The target was a K Homology domain-containing protein from Scleractinia, possibly a single domain of it.

Target sequence: MEKGSDNGKKSKNGGKTRNTNDDLRRSTQEEACEFLPVAENHIGFIIGKKGSTVKQIQETSGAKISTQSEKGRIGFAIRGNERQRARAKELIHKKLVGSY

Starting antibody Fv, numbered sequentially along each chain: VH: QVQLQQSDAELVKPGASVKISCKASGYDFDDHTMHWVKQKPEQGLEWIGYIFLSNDNTKYNEKFKGKATLTADKSSSTAYMQLNSLTSEDSAVYFCKMNPVGYWGQGTTLTVSS VL: DIVMTQSQKFMSTSLGNRVSVTCKASQNIDTLLAWFQQKPGQSPKTLIYSASYRLSGVPDRFTGSGSGTDFTLTINNVQSEDLAEYFCQQYVSTPYTFGGGTKLEIK

The predicted pose of the binder on its target:
Amino acid sequence: MEKGSDNGKKSKNGGKTRNTNDDLRRSTQEEACEFLPVAENHIGFIIGKKGSTVKQIQETSGAKISTQSEKGRIGFAIRGNERQRARAKELIHKKLVGSY
Amino acid sequence: QVQLQQSDAELVKPGASVKISCKASGYDFDDHTMHWVKQKPEQGLEWIGYIFLSNDNTKYNEKFKGKATLTADKSSSTAYMQLNSLTSEDSAVYFCKMNPVGYWGQGTTLTVSS
Amino acid sequence: DIVMTQSQKFMSTSLGNRVSVTCKASQNIDTLLAWFQQKPGQSPKTLIYSASYRLSGVPDRFTGSGSGTDFTLTINNVQSEDLAEYFCQQYVSTPYTFGGGTKLEIK
Repeated sequence: MEKGSDNGKKSKNGGKTRNTNDDLRRSTQEEACEFLPVAENHIGFIIGKKGSTVKQIQETSGAKISTQSEKGRIGFAIRGNERQRARAKELIHKKLVGSY
Repeated sequence: QVQLQQSDAELVKPGASVKISCKASGYDFDDHTMHWVKQKPEQGLEWIGYIFLSNDNTKYNEKFKGKATLTADKSSSTAYMQLNSLTSEDSAVYFCKMNPVGYWGQGTTLTVSS
Repeated sequence: DIVMTQSQKFMSTSLGNRVSVTCKASQNIDTLLAWFQQKPGQSPKTLIYSASYRLSGVPDRFTGSGSGTDFTLTINNVQSEDLAEYFCQQYVSTPYTFGGGTKLEIK
């Protein structure tokens, strides 16, 4: 039974509170998601054969990486804490520039 | 650790063809694209095209279709660009470059002169 | 084709100063922009990719910023070895196009 120190201020000026009952034990998530745009014809280059390259990047960085495709934008959604996301971006960029 | 070594400067006559080489070392050749860029004095840089080294797929700038042909030889880790029907407008320095924004070769100067 | 415009052909500065080189794309390129440095008599060298990421070995006095259509390469604490021409390039769609270049002179 962990006892989170829940020092949440429930009412804030100019804001909406969503925390009705809920008592969220976990108030803050360290993970975030970043979008890294990549030219469409480079997507397969980063993914690699049968996903081998992107799997290795995920294993090395600890981040989760998926393709994200929206009208006018293509790239990778990178999920993880700040260190994991930075490492994933570094590995992707090394592939793009050929630095190993 | 990546090195791209291009073939020597060429002096050729109009109407001829030339084949410029770019040998890669320090890489697994198959995982990359090789790009080619033209630089004329005072006119800046123009992207010619690329070849995907794993499967020989190519993409060309429309301005260079029919002028340039890109090939690769995996066994020697060497990419090639052939330029056909040369005119004085083809006189320039030509660079190979590994990947979209990666390392550059040293350049090959082509002079087309009668 | 996406036209990349570097409006300043030449720039002069003094050692230790801060300079900014600008590049404008004719349409949205997100952050798919690179900056190259070319010293006299040499091949280009990649400095920045994805608008703001330095290549390994590039001094941190070089910074890139911008997204969409307007991009800036900033050189802080200019050193004598920064005498070069600087080019931007988009790589969002082929043909990958370059700006016309900006020559930096150091007085």

All structures and changes in binding described here were predicted by computation, and none was measured.

The first variant changed V to K at VH position 101, in CDR-H3, and ranked far higher than the starting design. The valine had rested against target V97. The lysine instead lay against target F45 and G98, and its backbone formed a hydrogen bond with that of target L96. The pose shifted too: VH T33 and H35 took over from VH Y50 in hydrogen bonding to target N41, while VH Y27 left target G98 and VH F52 left target F45. The long, flexible side chain may have allowed a better seating of the whole Fv. This variant became the parent, the design on which further replacements were made.

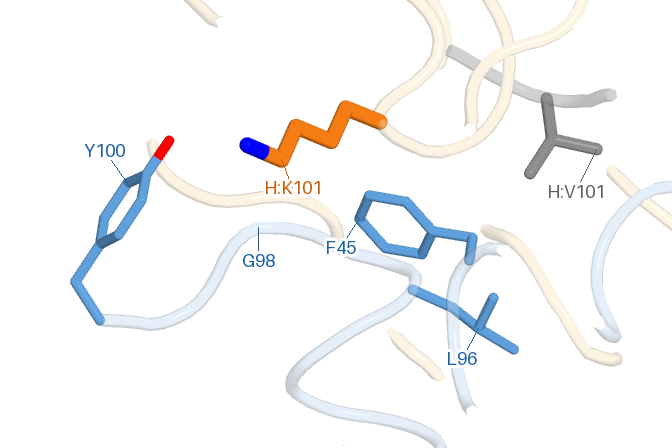
V to K at VH 101 with target F45, L96, G98 and Y100, the old binder laid onto the new pose, showing the old side chain in gray, the new one in orange and target residues in blue. Throughout, dashed lines are the polar contacts of just the one model drawn; the text counts only contacts that most of the models share.

Replacing D with P at VH position 30, in CDR-H1, left predicted binding about the same. The aspartate had formed a salt bridge with target K49, whereas the proline found no lasting partner, and the hydrogen bond from VH T33 to target N41 also disappeared. Those interactions were apparently worth little, or their loss was offset in a way the contacts did not reveal. The parent was kept.

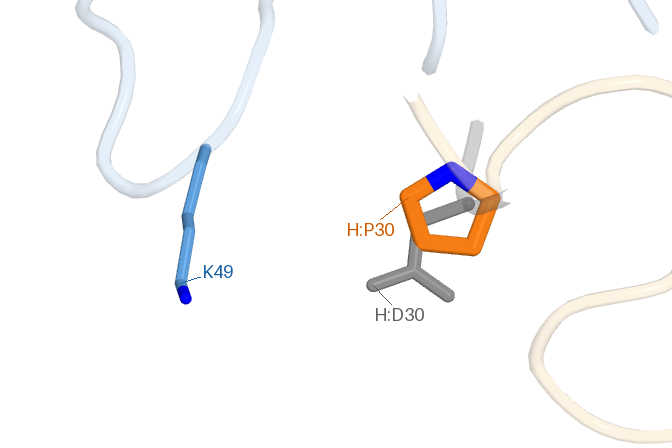
D to P at VH 30, shown with target K49.

With L changed to K at VL position 55, in CDR-L2, the design ranked lower than the parent. The leucine had made a hydrophobic contact with target V97 that the lysine did not maintain, and the backbone bond between VH K101 and target L96 was lost. A charged side chain was probably a poor match for this nonpolar spot, and the leucine stayed.

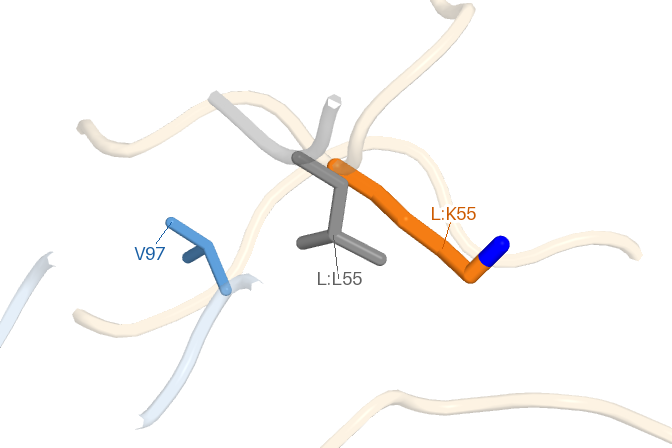
L to K at VL 55, shown with target V97.

A variant combining Y to T at VH position 50 (CDR-H2) with P to G at VH position 100 (CDR-H3) underperformed badly in silico. In the parent, the tyrosine leaned on target N41 and the proline sat against target H42, F45 and L96. The variant could not be placed reliably on the target, so its contacts were unknown. Both replacements removed bulk, and glycine may also have loosened the loop, but their effects could not be separated. Neither was kept.

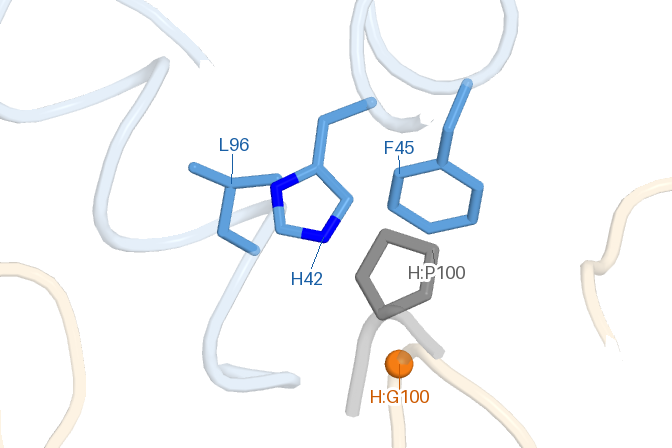
P to G at VH 100 with target H42, F45 and L96, the variant laid onto the parent's pose.

When H to Q at VH position 32 (CDR-H1) was paired with S to N at VL position 50 (CDR-L2), predicted binding was reduced. The glutamine still touched target F45, and the asparagine kept the serine's hydrogen bond to target H93 while adding some packing there. Elsewhere, VL Y96 gained a hydrogen bond to target N41, but VH K101 lost its backbone bond to target L96. That loss may have mattered, since the contacts at the replaced positions did not explain the decline. The parent stood.

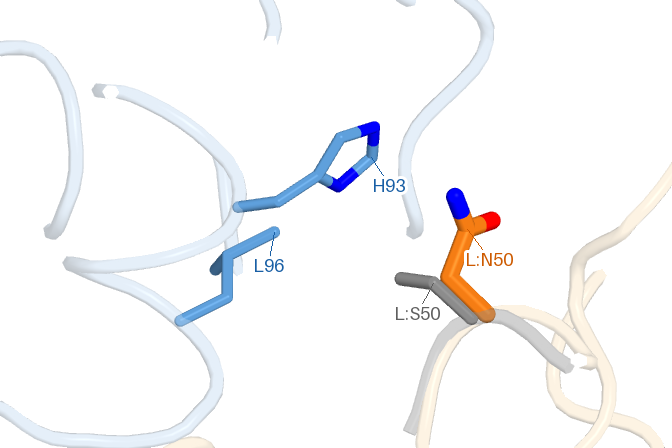
S to N at VL 50, shown with target H93 and L96.

Two neighboring replacements in CDR-L2, Y to N at VL position 53 and R to T at VL position 54, gave a variant that ranked far lower. The tyrosine had lain against target H93, which the smaller asparagine only grazed, and the threonine gave up the arginine's faint contact with target V97. The hydrogen bonds from VL S50 to target H93 and from VH K101 to target L96 also went, although VL Y96 gained one to target N41. Removing the ring beside target H93 was a plausible cause, but it was not tested alone. The pair was dropped.

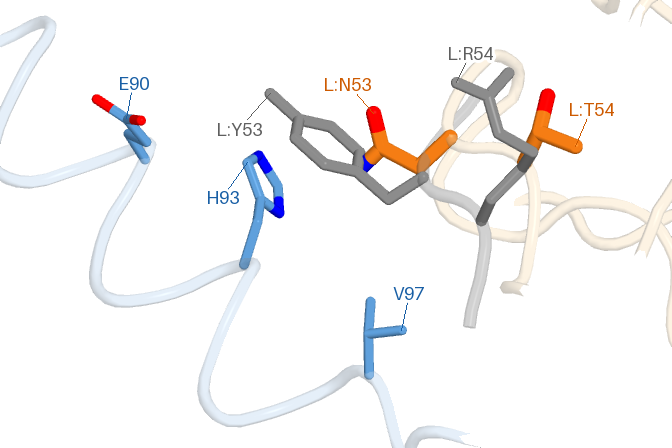
Y to N at VL 53 and R to T at VL 54, shown with target E90, H93 and V97.

Changing Y to V at VH position 50 reduced predicted binding. Unlike the tyrosine, the valine made no stable contact with target N41, and across the interface VL S50 lost its hydrogen bond to target H93. A short, branched side chain probably could not span the gap that the ring had filled, and the tyrosine was retained.

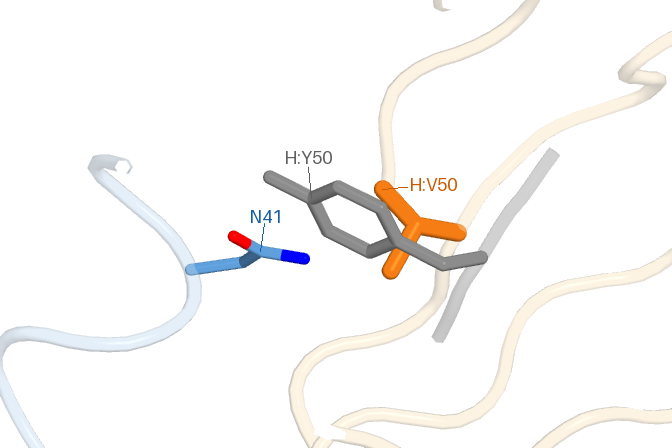
Y to V at VH 50, shown with target N41.

The variant with K changed to F at VH position 101 ranked far below the parent. The lysine had contacted target F45 and G98 and bonded through its backbone to target L96, but the phenylalanine variant yielded no trustworthy pose to compare. An aromatic ring might seem a natural partner for target F45, yet it may have been too wide or rigid for the space. The lysine stayed.

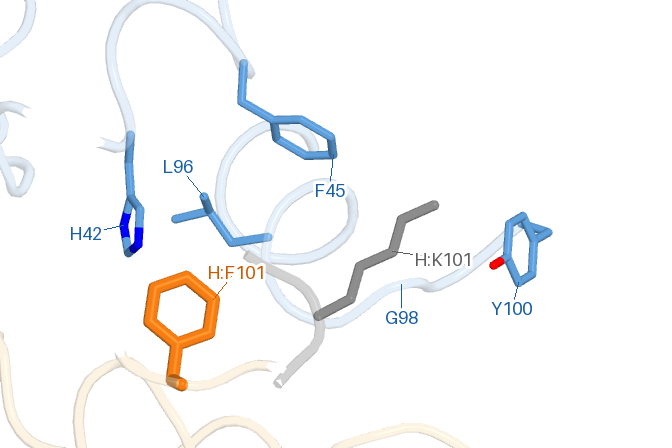
K to F at VH 101 with target H42, F45, L96, G98 and Y100, the variant laid onto the parent's pose.

Replacing K with L at VH position 101 greatly reduced predicted binding. The leucine preserved the backbone bond to target L96, but its side chain settled on target L96 and V97 instead of F45 and G98. The pose moved, separating VH H32 from target F45 and VH T33 from target N41, and new contacts from VH N99 and Y50 to those respective residues evidently did not compensate. The backbone bond alone therefore seemed insufficient to explain the lysine's advantage. The parent was kept.

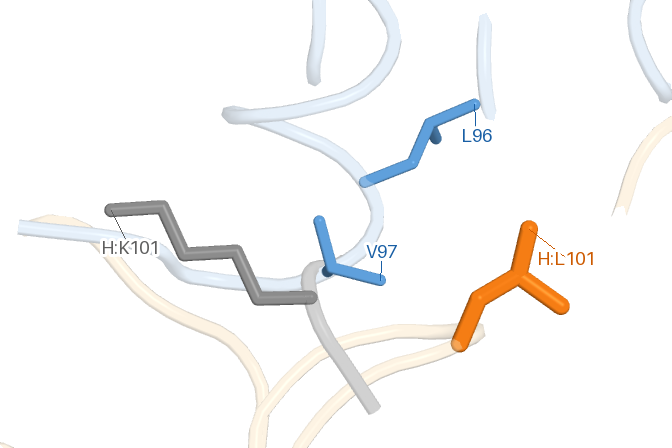
K to L at VH 101 with target L96 and V97, the old binder laid onto the new pose.

Together, F to W at VH position 52 (CDR-H2) and S to A at VL position 50 ranked about level with the parent. The tryptophan rested on target N41 as the phenylalanine had. The alanine, lacking a hydroxyl, lost the hydrogen bond to target H93, while VL S56 gained a backbone-to-backbone bond with target V97. Either both replacements were tolerated or their effects cancelled, and neither was carried forward.

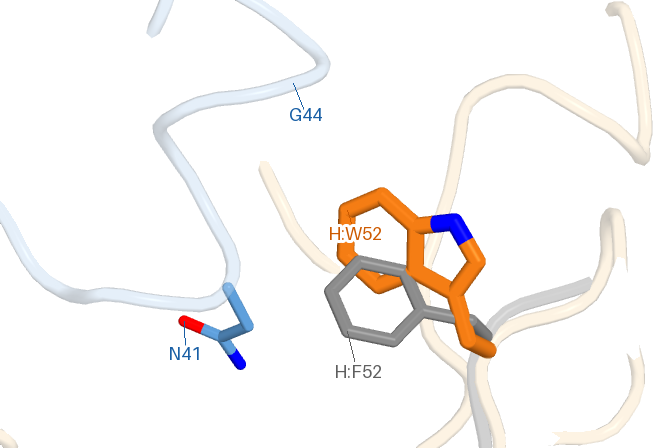
F to W at VH 52, shown with target N41 and G44.

A variant carrying H to Y at VH position 32 and F to I at VH position 52 underperformed the parent in silico. The histidine had touched target F45 and the phenylalanine target N41, but neither new residue held a consistent contact. VL Y91 also came away from target H42. The cost could not be assigned to either replacement alone, and the parent remained in place.

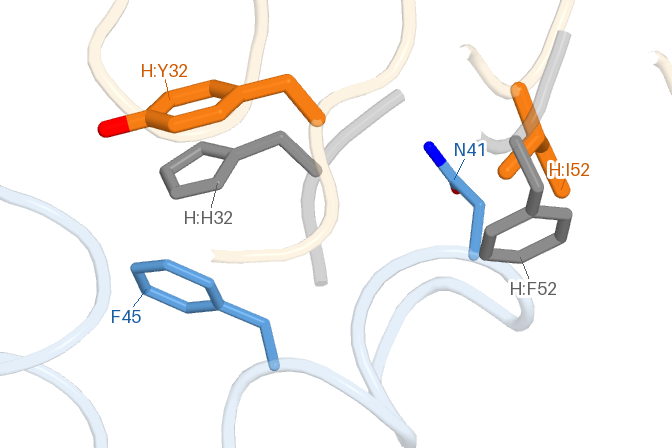
H to Y at VH 32 and F to I at VH 52, shown with target N41 and F45.

With N to R at VH position 99 (CDR-H3) and Y to K at VL position 49 (framework), predicted binding was sharply reduced. Locally, both looked productive. The arginine hydrogen bonded to target H42, which the asparagine had only brushed, and the lysine kept the tyrosine's contact with target V97 while bonding to the backbone of target L96. However, VH K101 lost its own bond to that residue. The new lysine may have competed for it, or the added positive charges may have been costly to bury. Both were discarded.

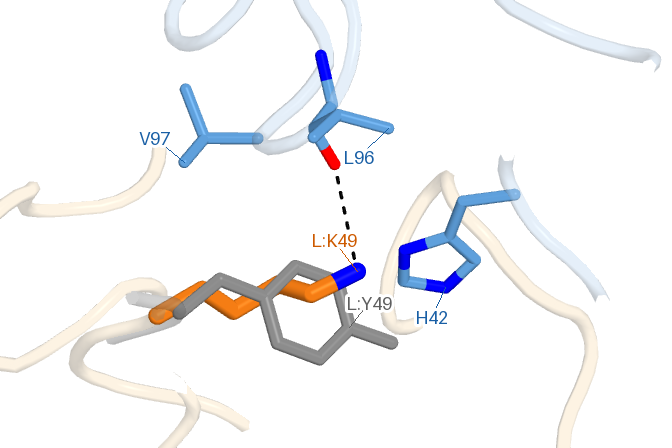
Y to K at VL 49, shown with target H42, L96 and V97.

Changing K to A at VH position 101 produced a variant that ranked far lower. The alanine only skimmed target L96 and V97, with none of the lysine's reach to target F45 and G98 and no backbone bond. As with leucine, the pose shifted, VH H32 and T33 lost their contacts, and VH Y50 regained its hydrogen bond to target N41. Lysine, which was retained, had now outranked valine, phenylalanine, leucine and alanine, suggesting that its length, flexibility or charge mattered more than hydrophobicity.

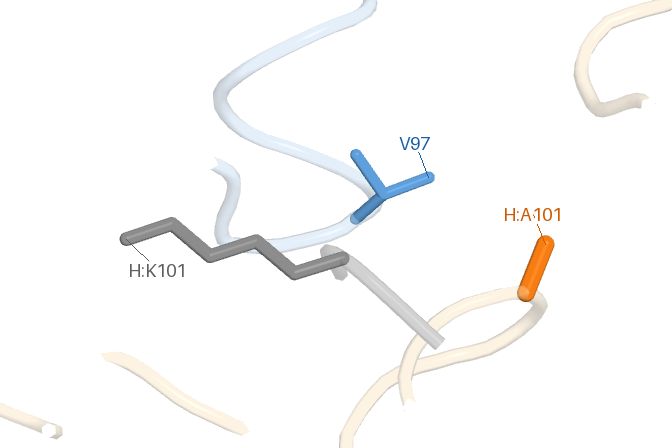
K to A at VH 101 with target V97, the old binder laid onto the new pose.

The combination of H to Y at VH position 32 and T to Y at VL position 31 (CDR-L1) outperformed the parent in silico. The threonine had made no regular contact, whereas VL Y31 lay against target L36, P37 and H93 and hydrogen bonded to the backbone of target P37. Tyrosine suits such a site, offering a broad ring for packing and a hydroxyl for an exposed backbone group. VH Y32 kept the histidine's contact with target F45, VH D31 reached target G44, and VL Y96 bonded to target N41. The contacts pointed toward VL Y31, although no variant isolated it. Both replacements were carried into the new parent.

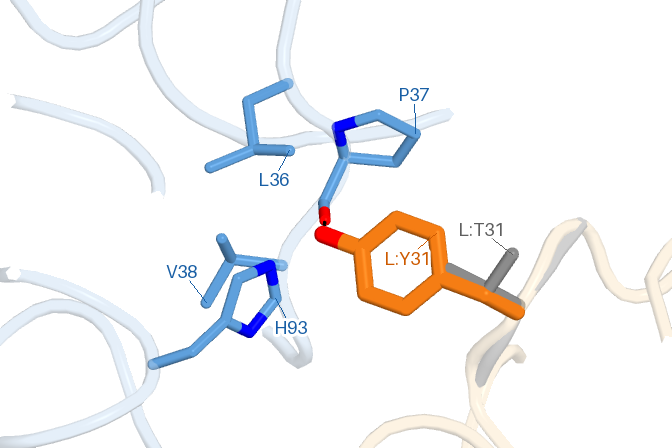
T to Y at VL 31, shown with target L36, P37, V38 and H93.

Pairing P to Q at VH position 100 with R to S at VL position 54 lowered the ranking. The glutamine still met target H42 and F45 and added a hydrogen bond to the backbone of target N41, but it lacked the proline's contact with target L96. The serine, like the arginine, was only marginally in touch with target V97. VH N99 gained a bond to target H42, and VH D31 left target G44. The compact, rigid proline may have been worth more than the added polar contacts, though the serine could also have contributed. Neither replacement was adopted.

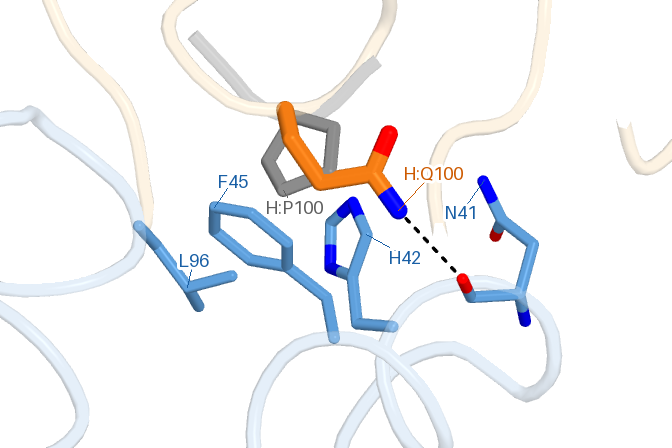
P to Q at VH 100, shown with target N41, H42, F45 and L96.

After N to E at VH position 99 and V to A at VL position 92 (CDR-L3), predicted binding was essentially unchanged. The glutamate hydrogen bonded to target N41 and H42, both of which the shorter asparagine had scarcely reached. The alanine, meanwhile, gave up most of the valine's contact with target R73. A gain at one site may have balanced a loss at the other, and the parent was kept.

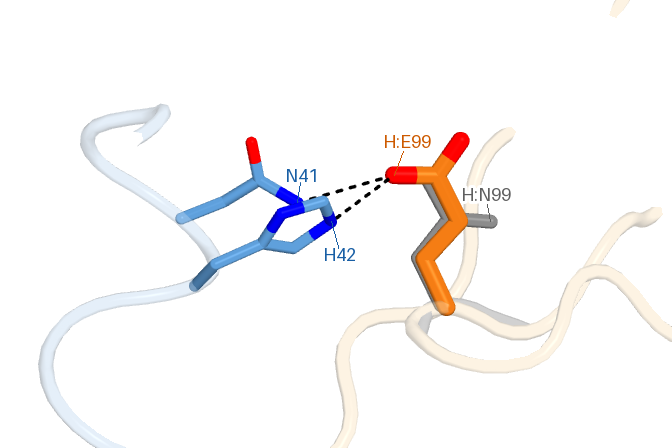
N to E at VH 99, shown with target N41 and H42.

On its own, V to A at VL position 92 ranked lower than the parent. Contact with target R73 again became slight, and a new hydrogen bond from VL Y53 to target E90 did not appear to make up for it. The valine's extra bulk was probably useful, and it was retained. By inference, VH E99 had offset this loss in the preceding variant, although it was never tried alone.

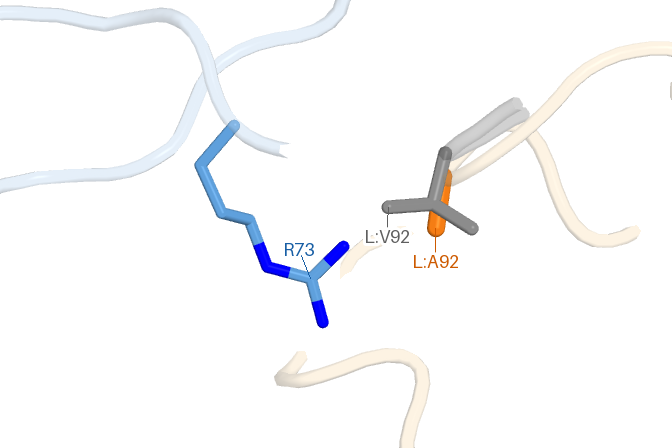
V to A at VL 92, shown with target R73.

The best design overall carried V to K at VH position 101, H to Y at VH position 32 and T to Y at VL position 31. It ranked far higher than the starting design, and its interface was predicted with moderate confidence.

Final sequence: VH: QVQLQQSDAELVKPGASVKISCKASGYDFDDYTMHWVKQKPEQGLEWIGYIFLSNDNTKYNEKFKGKATLTADKSSSTAYMQLNSLTSEDSAVYFCKMNPKGYWGQGTTLTVSS VL: DIVMTQSQKFMSTSLGNRVSVTCKASQNIDYLLAWFQQKPGQSPKTLIYSASYRLSGVPDRFTGSGSGTDFTLTINNVQSEDLAEYFCQQYVSTPYTFGGGTKLEIK

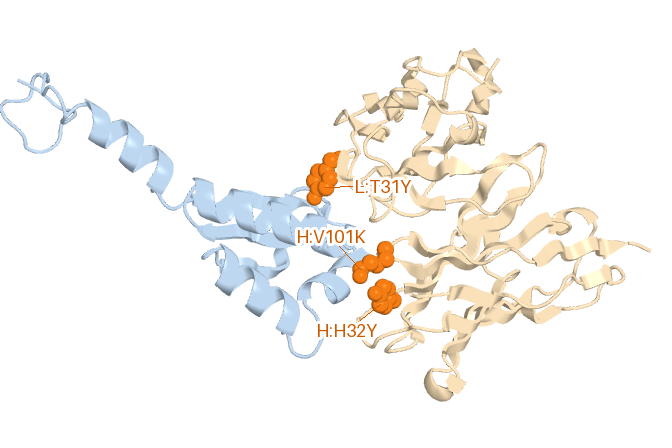
The whole final complex, with the target in pale blue, the binder in pale orange and the side chains that differ from the start as orange spheres.

Taken together, the predictions favored a binder whose CDR-H3 fitted against target H42, F45, L96 and G98, with proline at VH 100 and, most clearly, lysine at VH 101. Around target N41, the best design used the hydrogen bonding side chains of VH T33, VH H35 and VL Y96, along with aromatic rings at VH 50 and 52, while VH Y32 covered target F45. On the VL side, the favored residues were tyrosine at VL 31 against target L36, P37 and H93, tyrosine at VL 53 beside target H93, leucine at VL 55 on target V97, and valine at VL 92 against target R73. The evidence for VH 32, 52 and 100 and for VL 31 and 53 came only from paired replacements.

The predictions disfavored the nonpolar residues tried at VH 101, smaller side chains at VH 50 or VL 92, and lysine at VL 55, as well as positive charges added together at VH 99 and VL 49. Every variant modelled as losing the backbone bond between VH 101 and target L96 ranked lower, though keeping it was no guarantee. The salt bridge to target K49 appeared dispensable, and new hydrogen bonds often failed to rescue variants that had given up existing packing.